Antibody Fv variants against a NIPSNAP domain-containing protein

An arginine set between a tryptophan and a glutamate stands out on the helical side of this site, which also spans loops and strands. The target is a NIPSNAP domain-containing protein from a Euryarchaeota archaeon.

Target sequence: MDKDRKERRVTLTDAFRMRRSGVNMLYMTSFNVKEGRVREFQTWIKNNEDVMQKSAPRGWTYRGTYGYVLGFGRYGGAQLWECNKYGDFDAWREHSDPGWTRIAEEFDGFLSEQPGESVLLREMGDVKVIEAKKPKK

Starting Fv: VH: EVQLVESGAEVKKPGSSVKVSCKASGGTFSTSYISWVRQAPGQGLEWMGRILPKSDTTRYAQKFQGRVTITADESTSTAYMELSSLRSEDTAVYYCARMERQKNFYYLDYWGQGTTVTVSS VL: QSALTQPASVSGSLGQSVTISCTGTSSDLFFLGAASWYQQHPGKAPNLMIYDSNRASGVSNRFSGSKSGNTASLTISGLQAEDEADYYCSSNDVFPMLVFGGGTKLTVL

This is the structural model for those sequences.
Amino acid sequence: MDKDRKERRVTLTDAFRMRRSGVNMLYMTSFNVKEGRVREFQTWIKNNEDVMQKSAPRGWTYRGTYGYVLGFGRYGGAQLWECNKYGDFDAWREHSDPGWTRIAEEFDGFLSEQPGESVLLREMGDVKVIEAKKPKK
Amino acid sequence: EVQLVESGAEVKKPGSSVKVSCKASGGTFSTSYISWVRQAPGQGLEWMGRILPKSDTTRYAQKFQGRVTITADESTSTAYMELSSLRSEDTAVYYCARMERQKNFYYLDYWGQGTTVTVSS
Amino acid sequence: QSALTQPASVSGSLGQSVTISCTGTSSDLFFLGAASWYQQHPGKAPNLMIYDSNRASGVSNRFSGSKSGNTASLTISGLQAEDEADYYCSSNDVFPMLVFGGGTKLTVL
């Protein structure tokens, strides 16, 4: 316990960090759904999120599929995944699971032919995950 | 053995379109991605886009979005790439290639012989 | 720069080894250490040599692929005159879309 330092307010980023050990990274893919298929896509996501979670590559956590609400972006949707290290991309590339393969192919079928984008985000500052201490009662 | 045979060389005027064909044999056409790659004289390779024939799902590189159309005919095992609004900068060799996968990694294992497209006024 | 970066040229003497690098940038996540490698002789279509760390069918064991961080490497040992060619790396994203490096001209001295 670092008792000599000023108490810091816990931010959303700190809380997210506290749930994990090691380096947390977010892999975000951005895309557009084919015109006229957004409602169908939303239903498909609802029906298949369990498979996405259960069939995910080792080291990867599905965090959700989102629609863009505000902003001037080129994309209508995004999908968020969490991993801990660059080596987890090896696990993604080597992943062999029929449920995963079905999901990937069906997902591709909903997307417009315009290019998507992917980014890997790391928290600013090279901070390892620090488990939060429970407040005193 | 997988083979990809492309259509013959073309000479085009600026503002026109070109459609190159790529006939596949010796493998499974409908379930393999087909990519199109071009190479301008003295330049590197440039990925244009791809199609998965069985689901007719396409994806294009940003540079070509709006000008390129990739299609496939499963009955003839033939893929097509059409590039519209041609400019002199589109003078290049156009390759088709089978985009194979190992799990979730993709690579171009068989290539067509290339189709030379010359755009001149 | 948003693509895979390769040196424009490399050279080596007959019988020596040469390594060609392929590096992704932090602003381009198409490649995280995995690449495919293509050899192209003048006037010919490219040929697949390496995919990830595997040799394509019929490719000499003098060719090998490796990776570290966001850099992939093609190593050619026992250089021969026929190895003189252009070499391209490529990788993909989740969609998938592919990107090529700018290419490297190998000169055999």
């Amino acid at each position: 316990m670092d008792k000599d330092r000023k108490e810091r307010r816990v931010t959303l980023t700190d809380a997210f960090r506290m749930r994990r050990s090691g380096v947390n990274m977010l892999y975000m893919t951005s895309f557009n759904v084919k015109e006229g298929r957004v409602r169908e896509f939303q239903t498909w996501i609802k029906n298949n999120e369990d498979v996405m979670q259960k069939s995910a590559p080792r080291g990867w956590t599905y965090r959700g599929t989102y629609g863009y609400v505000l902003g001037f972006g080129r994309y209508g949707g995004a999908q968020l995944w969490e991993c801990n290290k660059y080596g987890d991309f090896d696990a993604w590339r080597e992943h062999s699971d029929p449920g995963w393969t079905r999901i990937a192919e069906e997902f591709d079928g909903f997307l417009s032919e315009q290019p998507g984008e992917s980014v890997l985000l790391r928290e600013m500052g090279d901070v390892k995950v620090i488990e939060a201490k429970k407040p005193k009662k | 053995e997988v083979q990809l045979v492309e259509s013959g060389a073309e000479v085009k005027k600026p503002g026109s379109s070109v459609k190159v064909s790529c006939k596949a044999s010796g493998g499974t056409f409908s379930t393999s991605y087909i990519s199109w790659v071009r190479q301008a004289p003295g330049q590197g390779l440039e990925w244009m886009g791809r199609i998965l024939p069985k689901s007719d799902t396409t994806r294009y590189a940003q540079k070509f979005q709006g000008r390129v159309t990739i299609t496939a005919d499963e009955s003839t095992s033939t893929a097509y790439m059409e590039l519209s609004s041609l400019r002199s900068e589109d003078t290049a060799v156009y390759y088709c290639a089978r985009m194979e996968r190992q799990k979730n990694f993709y690579y171009l294992d068989y290539w067509g012989q290339g189709t030379t497209v010359t755009v001149s006024s | 720069q948003s693509a895979l970066t390769q040196p424009a040229s490399v050279s080596g003497s007959l019988g020596q080894s040469v390594t060609i690098s392929c590096t992704g940038t932090s602003s381009d996540l198409f490649f995280l250490g995995a690449a495919s490698w293509y050899q192209q002789h003048p006037g010919k279509a490219p040929n697949l040599m390496i995919y990830d760390s595997n040799r394509a069918s019929g490719v000499s064991n003098r060719f090998s692929g490796s990776k570290s961080g966001n850099t992939a490497s093609l190593t050619i040992s026992g250089l021969q005159a026929e190895d003189e060619a252009d070499y391209y790396c490529s990788s993909n994203d989740v969609f998938p879309m592919l990107v090529f490096g700018g290419g490297t001209k190998l000169t055999v001295l």

Binder residues are marked HC (heavy chain) or LC (light chain), and unmarked residues belong to the target. Numbering runs sequentially along each chain. All structures and binding outcomes here are computed predictions, not measurements.

1. HC Gln102His + LC Asp52Glu. In the starting template, the glutamine grazes Arg93 and the aspartate sits near like-charged Glu94. Predicted affinity increases, and this variant becomes the template. HC His102 remains peripheral, while LC Glu52, still near Glu94, forms a salt bridge with Arg93. Its longer reach may explain the gain, though neither change is tested alone.

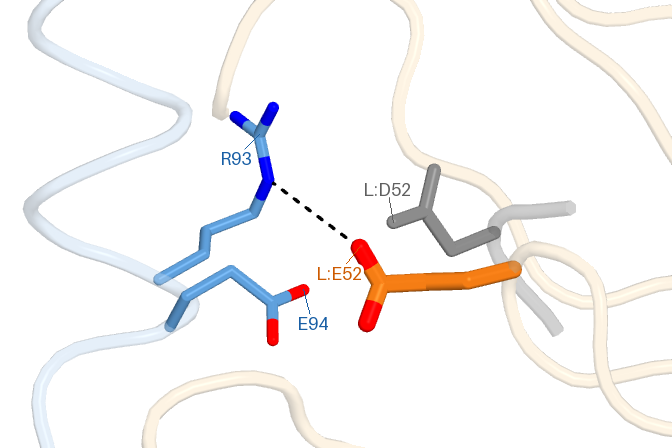
LC Asp52Glu beside Arg93 and Glu94, with the old side chain gray, the new one orange and target residues blue. The close-ups each come from a single predicted structure, whose polar contacts are dashed; the text follows the consensus of the predictions, so the two can differ.

2. LC Met97Val. This CDR-L3 methionine rests against Pro115 and Gly116. The change is predicted to be neutral, and the template stays. Valine makes no lasting contact, suggesting that this packing contributes little.

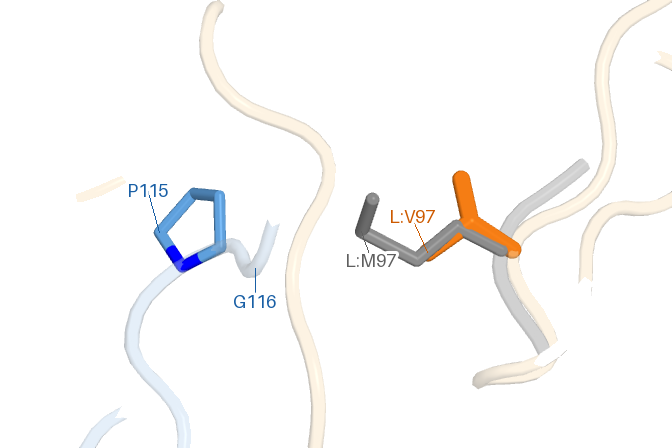
LC Met97Val near Pro115 and Gly116.

3. LC Glu52Tyr + LC Val94Thr. The glutamate pairs with Arg93, and the valine touches Trp92. Predicted affinity decreases sharply. Tyrosine hydrogen-bonds to Glu94 and threonine to Tyr27, but these bonds may not repay losing a salt bridge and putting a hydroxyl in an aromatic patch.

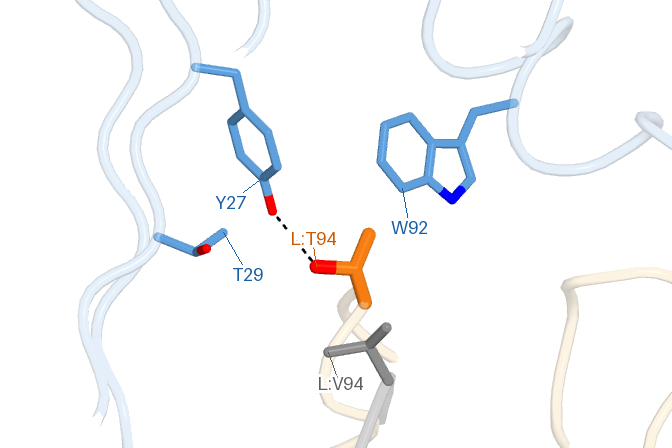
LC Val94Thr with Tyr27, Thr29 and Trp92.

4. HC Arg59Asn + LC Leu29Met. The CDR-H2 arginine pairs with Asp108, touches Leu111 and hydrogen-bonds to the Ser112 and Gln114 backbone; the leucine contacts Leu120. The predicted effect is strongly negative. No reliable pose emerges, but loss of the arginine's network is a plausible cause.

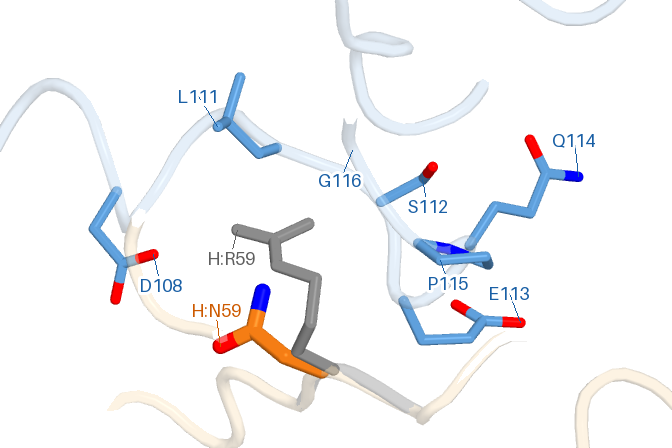
HC Arg59Asn, overlaid on the template's pose, near Asp108, Ser112 and Gln114.

5. HC Lys103Gly. This CDR-H3 lysine forms a salt bridge with Glu94. The change is predicted to boost binding and enters the template. Glycine only brushes the target, but HC Leu52 and HC Lys54 now engage Glu105, and HC Arg101 bonds to Thr101. Some other contacts lapse, including LC Leu29 on Leu120. A more flexible loop may let the Fv settle better.

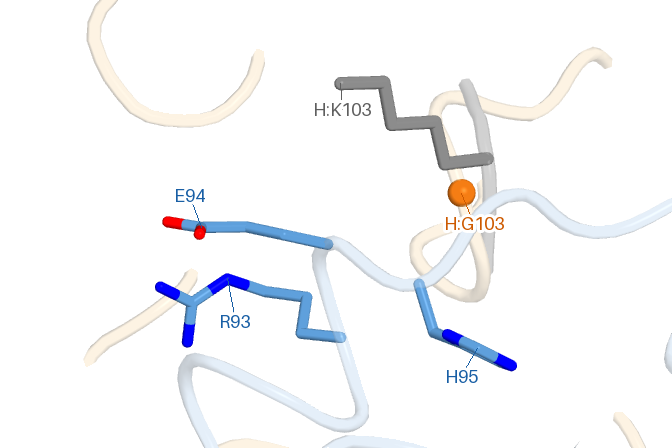
HC Lys103Gly beside Arg93, Glu94 and His95.

6. HC His102Gln + LC Leu29Ile. The histidine skims Arg93, and the CDR-L1 leucine has no stable contact. This variant is a better predicted binder and becomes the template. The restored glutamine stays peripheral, whereas isoleucine nestles against Tyr86, Phe89 and Leu120, and neighbouring LC Phe30 gains contacts with Phe89 and Arg93. The beta-branched side chain probably helps seat CDR-L1 on this hydrophobic patch, though its effect is not isolated.

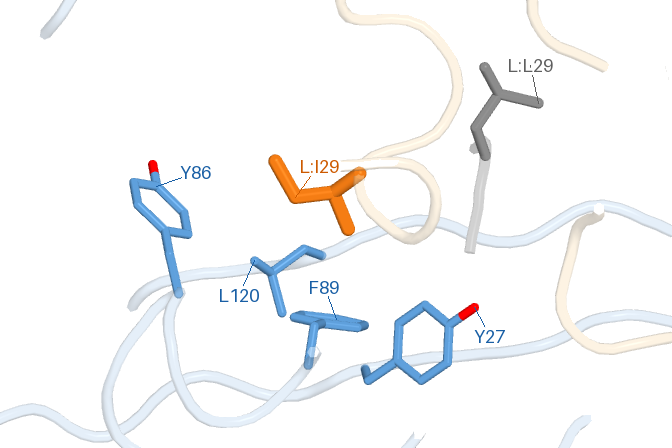
LC Leu29Ile near Tyr86, Phe89 and Leu120, with the old binder overlaid on the new pose.

7. HC Thr58His + HC Asn104Lys. The threonine hydrogen-bonds to Glu113, and the asparagine to the backbone of Trp92 and Arg93. The pair is predicted to be highly deleterious. Histidine keeps the Glu113 bond, while lysine reaches Trp100 but loses the Trp92 bond, which probably needs a short polar side chain.

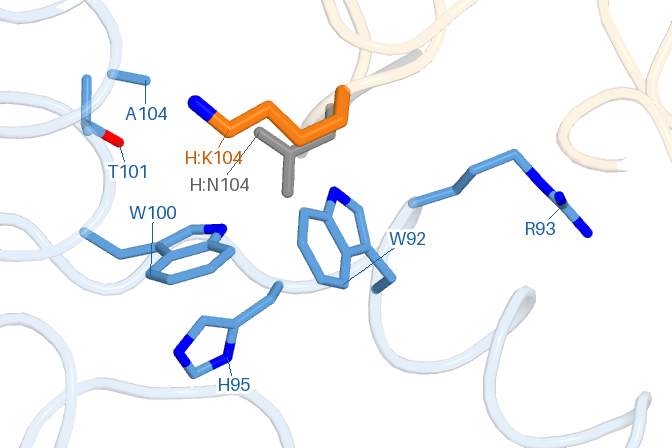
HC Asn104Lys with Trp92, Arg93 and Trp100.

8. LC Phe95Ile. The CDR-L3 ring lies across Thr29, Gly116 and Glu117. Predicted affinity decreases steeply. Isoleucine retains only Thr29, suggesting that a smaller, branched side chain cannot cover the same surface.

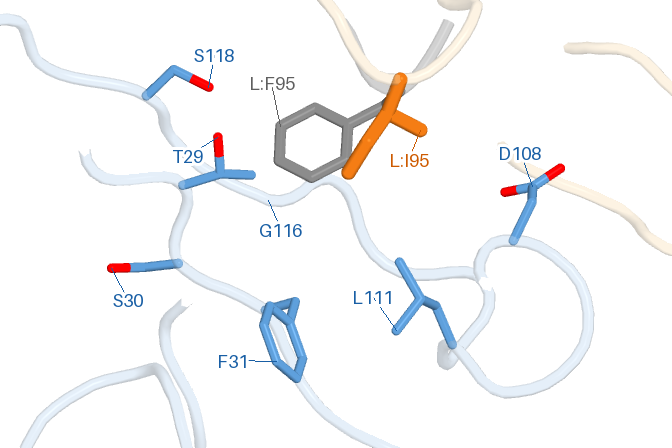
LC Phe95Ile near Thr29, Phe31 and Gly116.

9. HC Phe105Tyr + LC Ala34Gly. The phenylalanine just reaches Arg93, and the alanine sits against it. Together the changes are predicted to diminish binding. Tyrosine now leans on Arg93 while glycine hardly meets it, and LC Ile29 leaves its hydrophobic patch. Glycine may loosen CDR-L1.

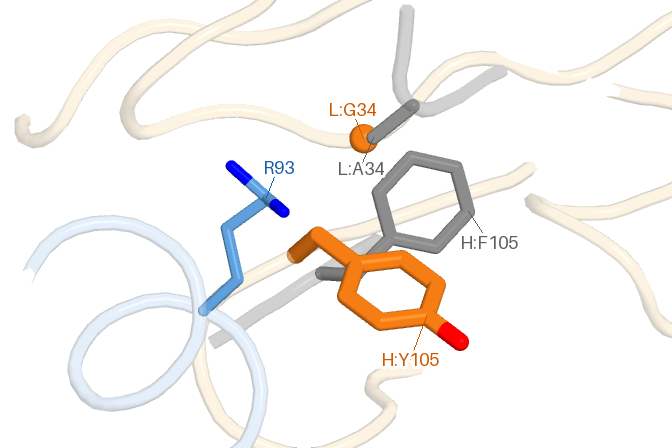
HC Phe105Tyr + LC Ala34Gly around Arg93.

10. HC Arg59Ser. The arginine links Asp108 to the loop backbone at Ser112 and Gln114. The variant is a far poorer predicted binder and cannot be placed with confidence. This single change shows the arginine's importance, presumably because serine has neither its charge nor its reach.

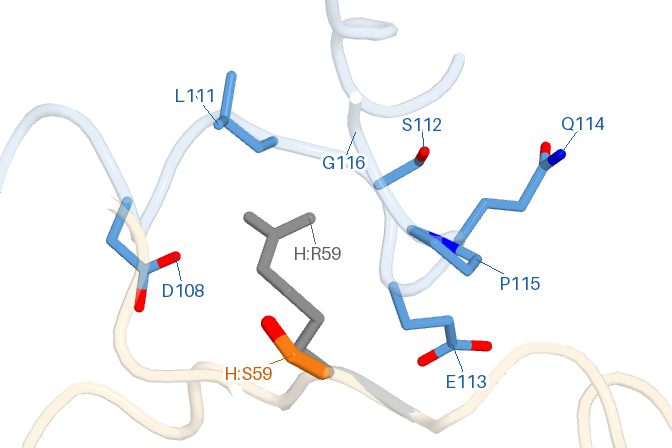
HC Arg59Ser, overlaid on the template's pose, near Asp108, Leu111 and Ser112.

11. HC Gly103Ser + LC Phe30Met. The glycine makes only glancing contacts, while the phenylalanine presses on Phe89, Trp92 and Arg93. The predicted effect is negative. Serine bonds to the Glu94 backbone, but methionine merely grazes Arg93. Lost aromatic packing, a stiffer CDR-H3 or both could be responsible.

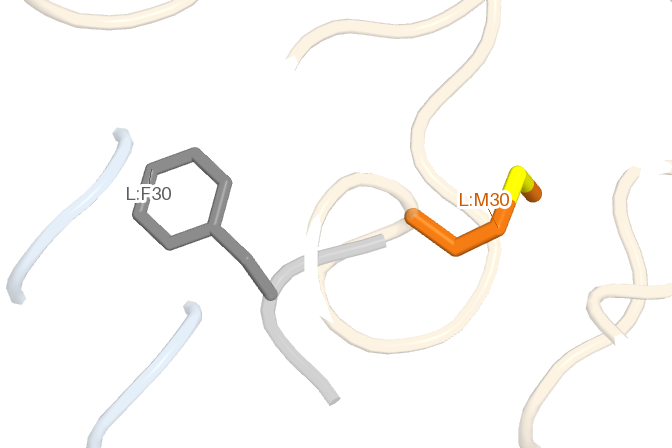
LC Phe30Met, with the old binder overlaid on the new pose.

12. HC Gly103Ser + HC Asn104Gln. The glycine lies lightly by Glu94, and the asparagine bonds to the Trp92 backbone. Predicted affinity decreases. Serine again bonds to Glu94, glutamine bonds to the backbone of His95 instead of Trp92, and CDR-L1 sheds contacts. The added bulk may shift the Fv.

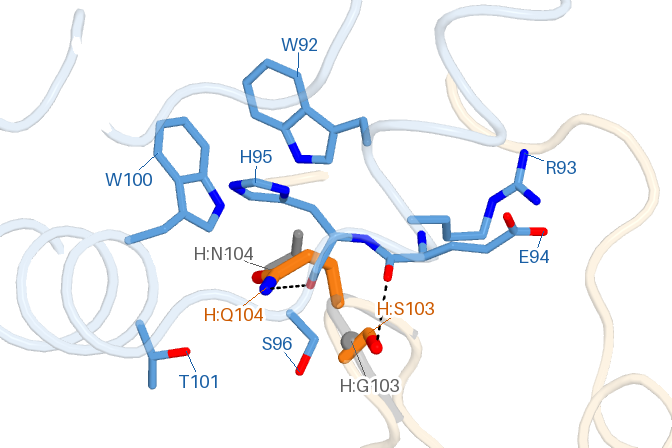
HC Gly103Ser + HC Asn104Gln along Trp92, Arg93, Glu94 and His95.

13. HC Gln102Glu. The glutamine is at the fringe of Arg93. Predicted binding is essentially unchanged, so the template stays. Glutamate forms no salt bridge with Arg93, apparently sitting too far out for its charge to help.

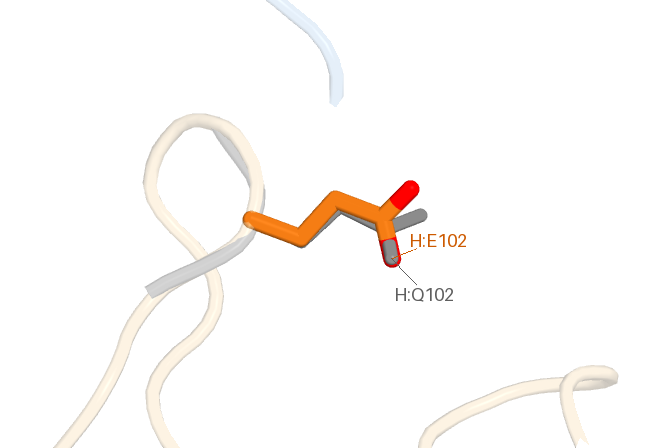
HC Gln102Glu in close-up.

14. LC Ile29Leu + LC Val94Gly. The isoleucine touches Tyr86, Phe89 and Leu120, and the valine Tyr27 and Trp92. The pair is predicted to diminish binding greatly. Leucine loses Tyr86, glycine scarcely reaches Tyr27, and LC Phe30 loses packing against Phe89 and Arg93. These hydrophobic contacts seem to support one another.

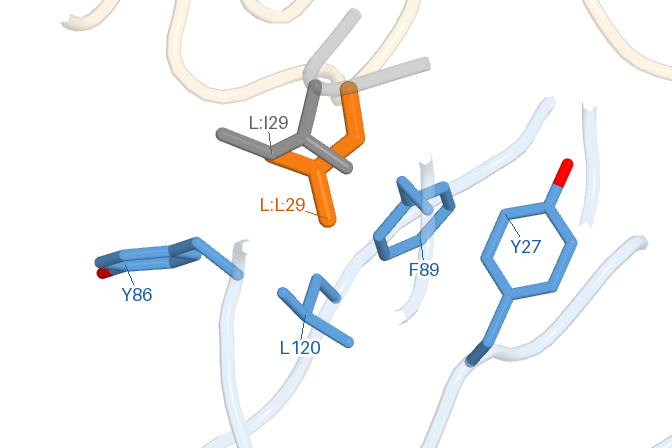
LC Ile29Leu with Tyr27, Tyr86, Phe89 and Leu120.

15. HC Asn104Thr + LC Phe30Val. Both original residues contact Trp92 and Arg93, and the phenylalanine also meets Phe89. A large decrease in predicted affinity follows. Threonine preserves the backbone bonds but not the packing, valine moves to Tyr27, and LC Ile29 disengages. Hydrogen bonds alone appear insufficient here.

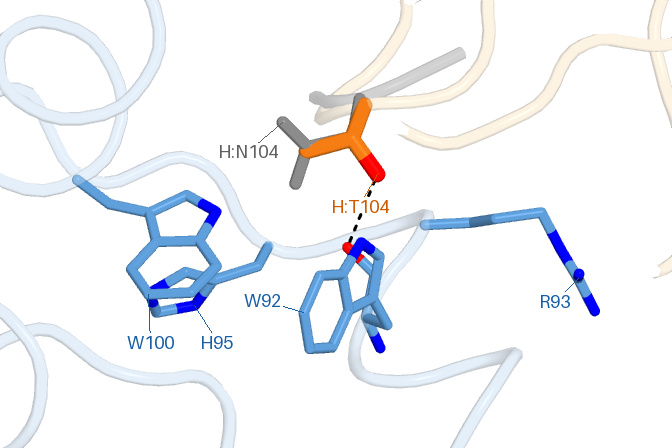
HC Asn104Thr beside Trp92, Arg93 and His95.

16. HC Arg59Gln + LC Phe30Leu. The arginine holds Asp108 and the adjoining loop, while the phenylalanine covers Phe89, Trp92 and Arg93. The combination is predicted to be strongly deleterious. No trustworthy pose results, as with the other uncharged replacements of HC Arg59, although losing the ring may contribute.

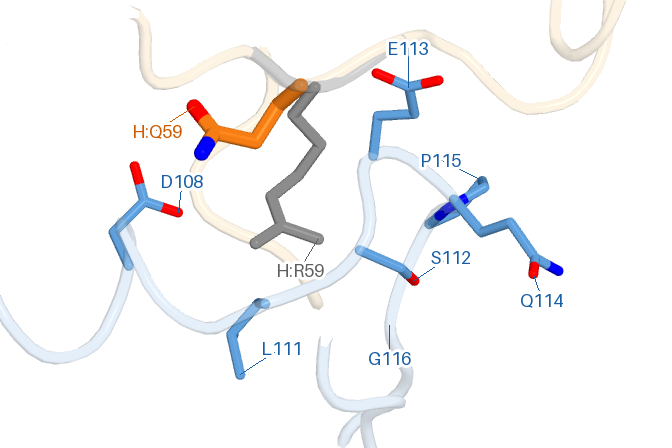
HC Arg59Gln, overlaid on the template's pose, near Asp108, Ser112 and Gln114.

17. LC Met97Trp. The methionine touches Pro115. The predicted effect is markedly negative. Tryptophan contacts both Pro115 and Gly116, so the contacts do not explain the drop. Since valine is tolerated, crowding by the large ring is one possibility.

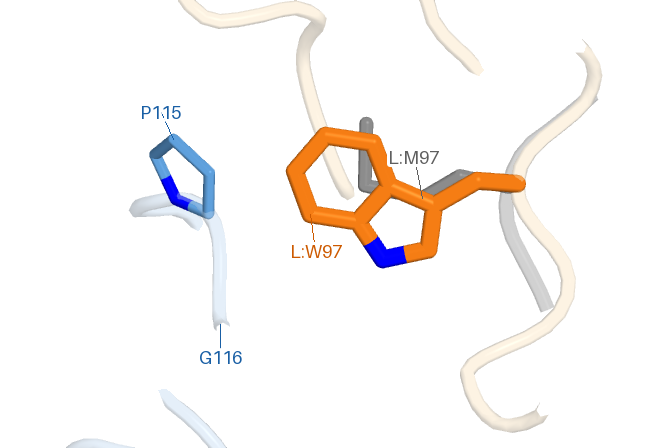
LC Met97Trp near Pro115 and Gly116.

Variant 6 ranks best overall. It differs from the start by HC Lys103Gly + LC Leu29Ile + LC Asp52Glu and is a far better predicted binder, with a confidently modelled interface.

Final Fv: VH: EVQLVESGAEVKKPGSSVKVSCKASGGTFSTSYISWVRQAPGQGLEWMGRILPKSDTTRYAQKFQGRVTITADESTSTAYMELSSLRSEDTAVYYCARMERQGNFYYLDYWGQGTTVTVSS VL: QSALTQPASVSGSLGQSVTISCTGTSSDIFFLGAASWYQQHPGKAPNLMIYESNRASGVSNRFSGSKSGNTASLTISGLQAEDEADYYCSSNDVFPMLVFGGGTKLTVL

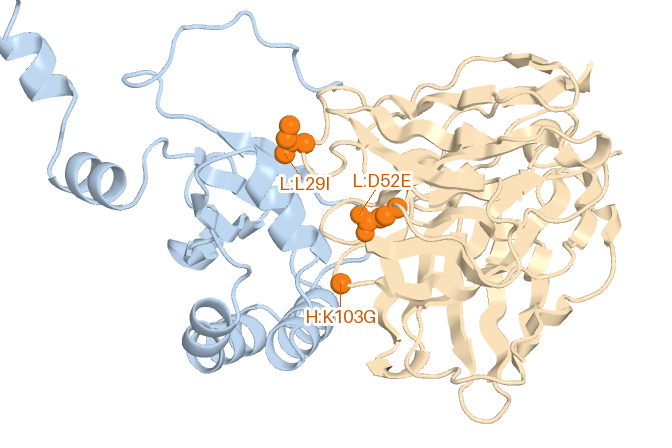
The final complex, with the target pale blue, the binder pale orange and side chains that differ from the start as orange spheres.

The predictions favor a binder that combines a charged anchor with close hydrophobic packing. The anchor is HC Arg59, which joins Asp108 to the nearby loop backbone, alongside HC Arg50 and HC Arg101 on the acidic helix. The packing comes from aromatic LC Phe95 over Thr29 and Gly116 and, judging from paired changes, from LC Ile29, LC Phe30 and LC Val94 around Phe89 and Trp92. Near Arg93, the preferred set is a short amide at HC 104, glycine at HC 103, glutamate at LC 52 and alanine at LC 34.

HC 102 appears tolerant, and LC 97 accepts valine but not bulky tryptophan. The predictions argue against neutralizing the anchor, replacing the light chain's contacting rings, or giving up hydrophobic packing for extra hydrogen bonds.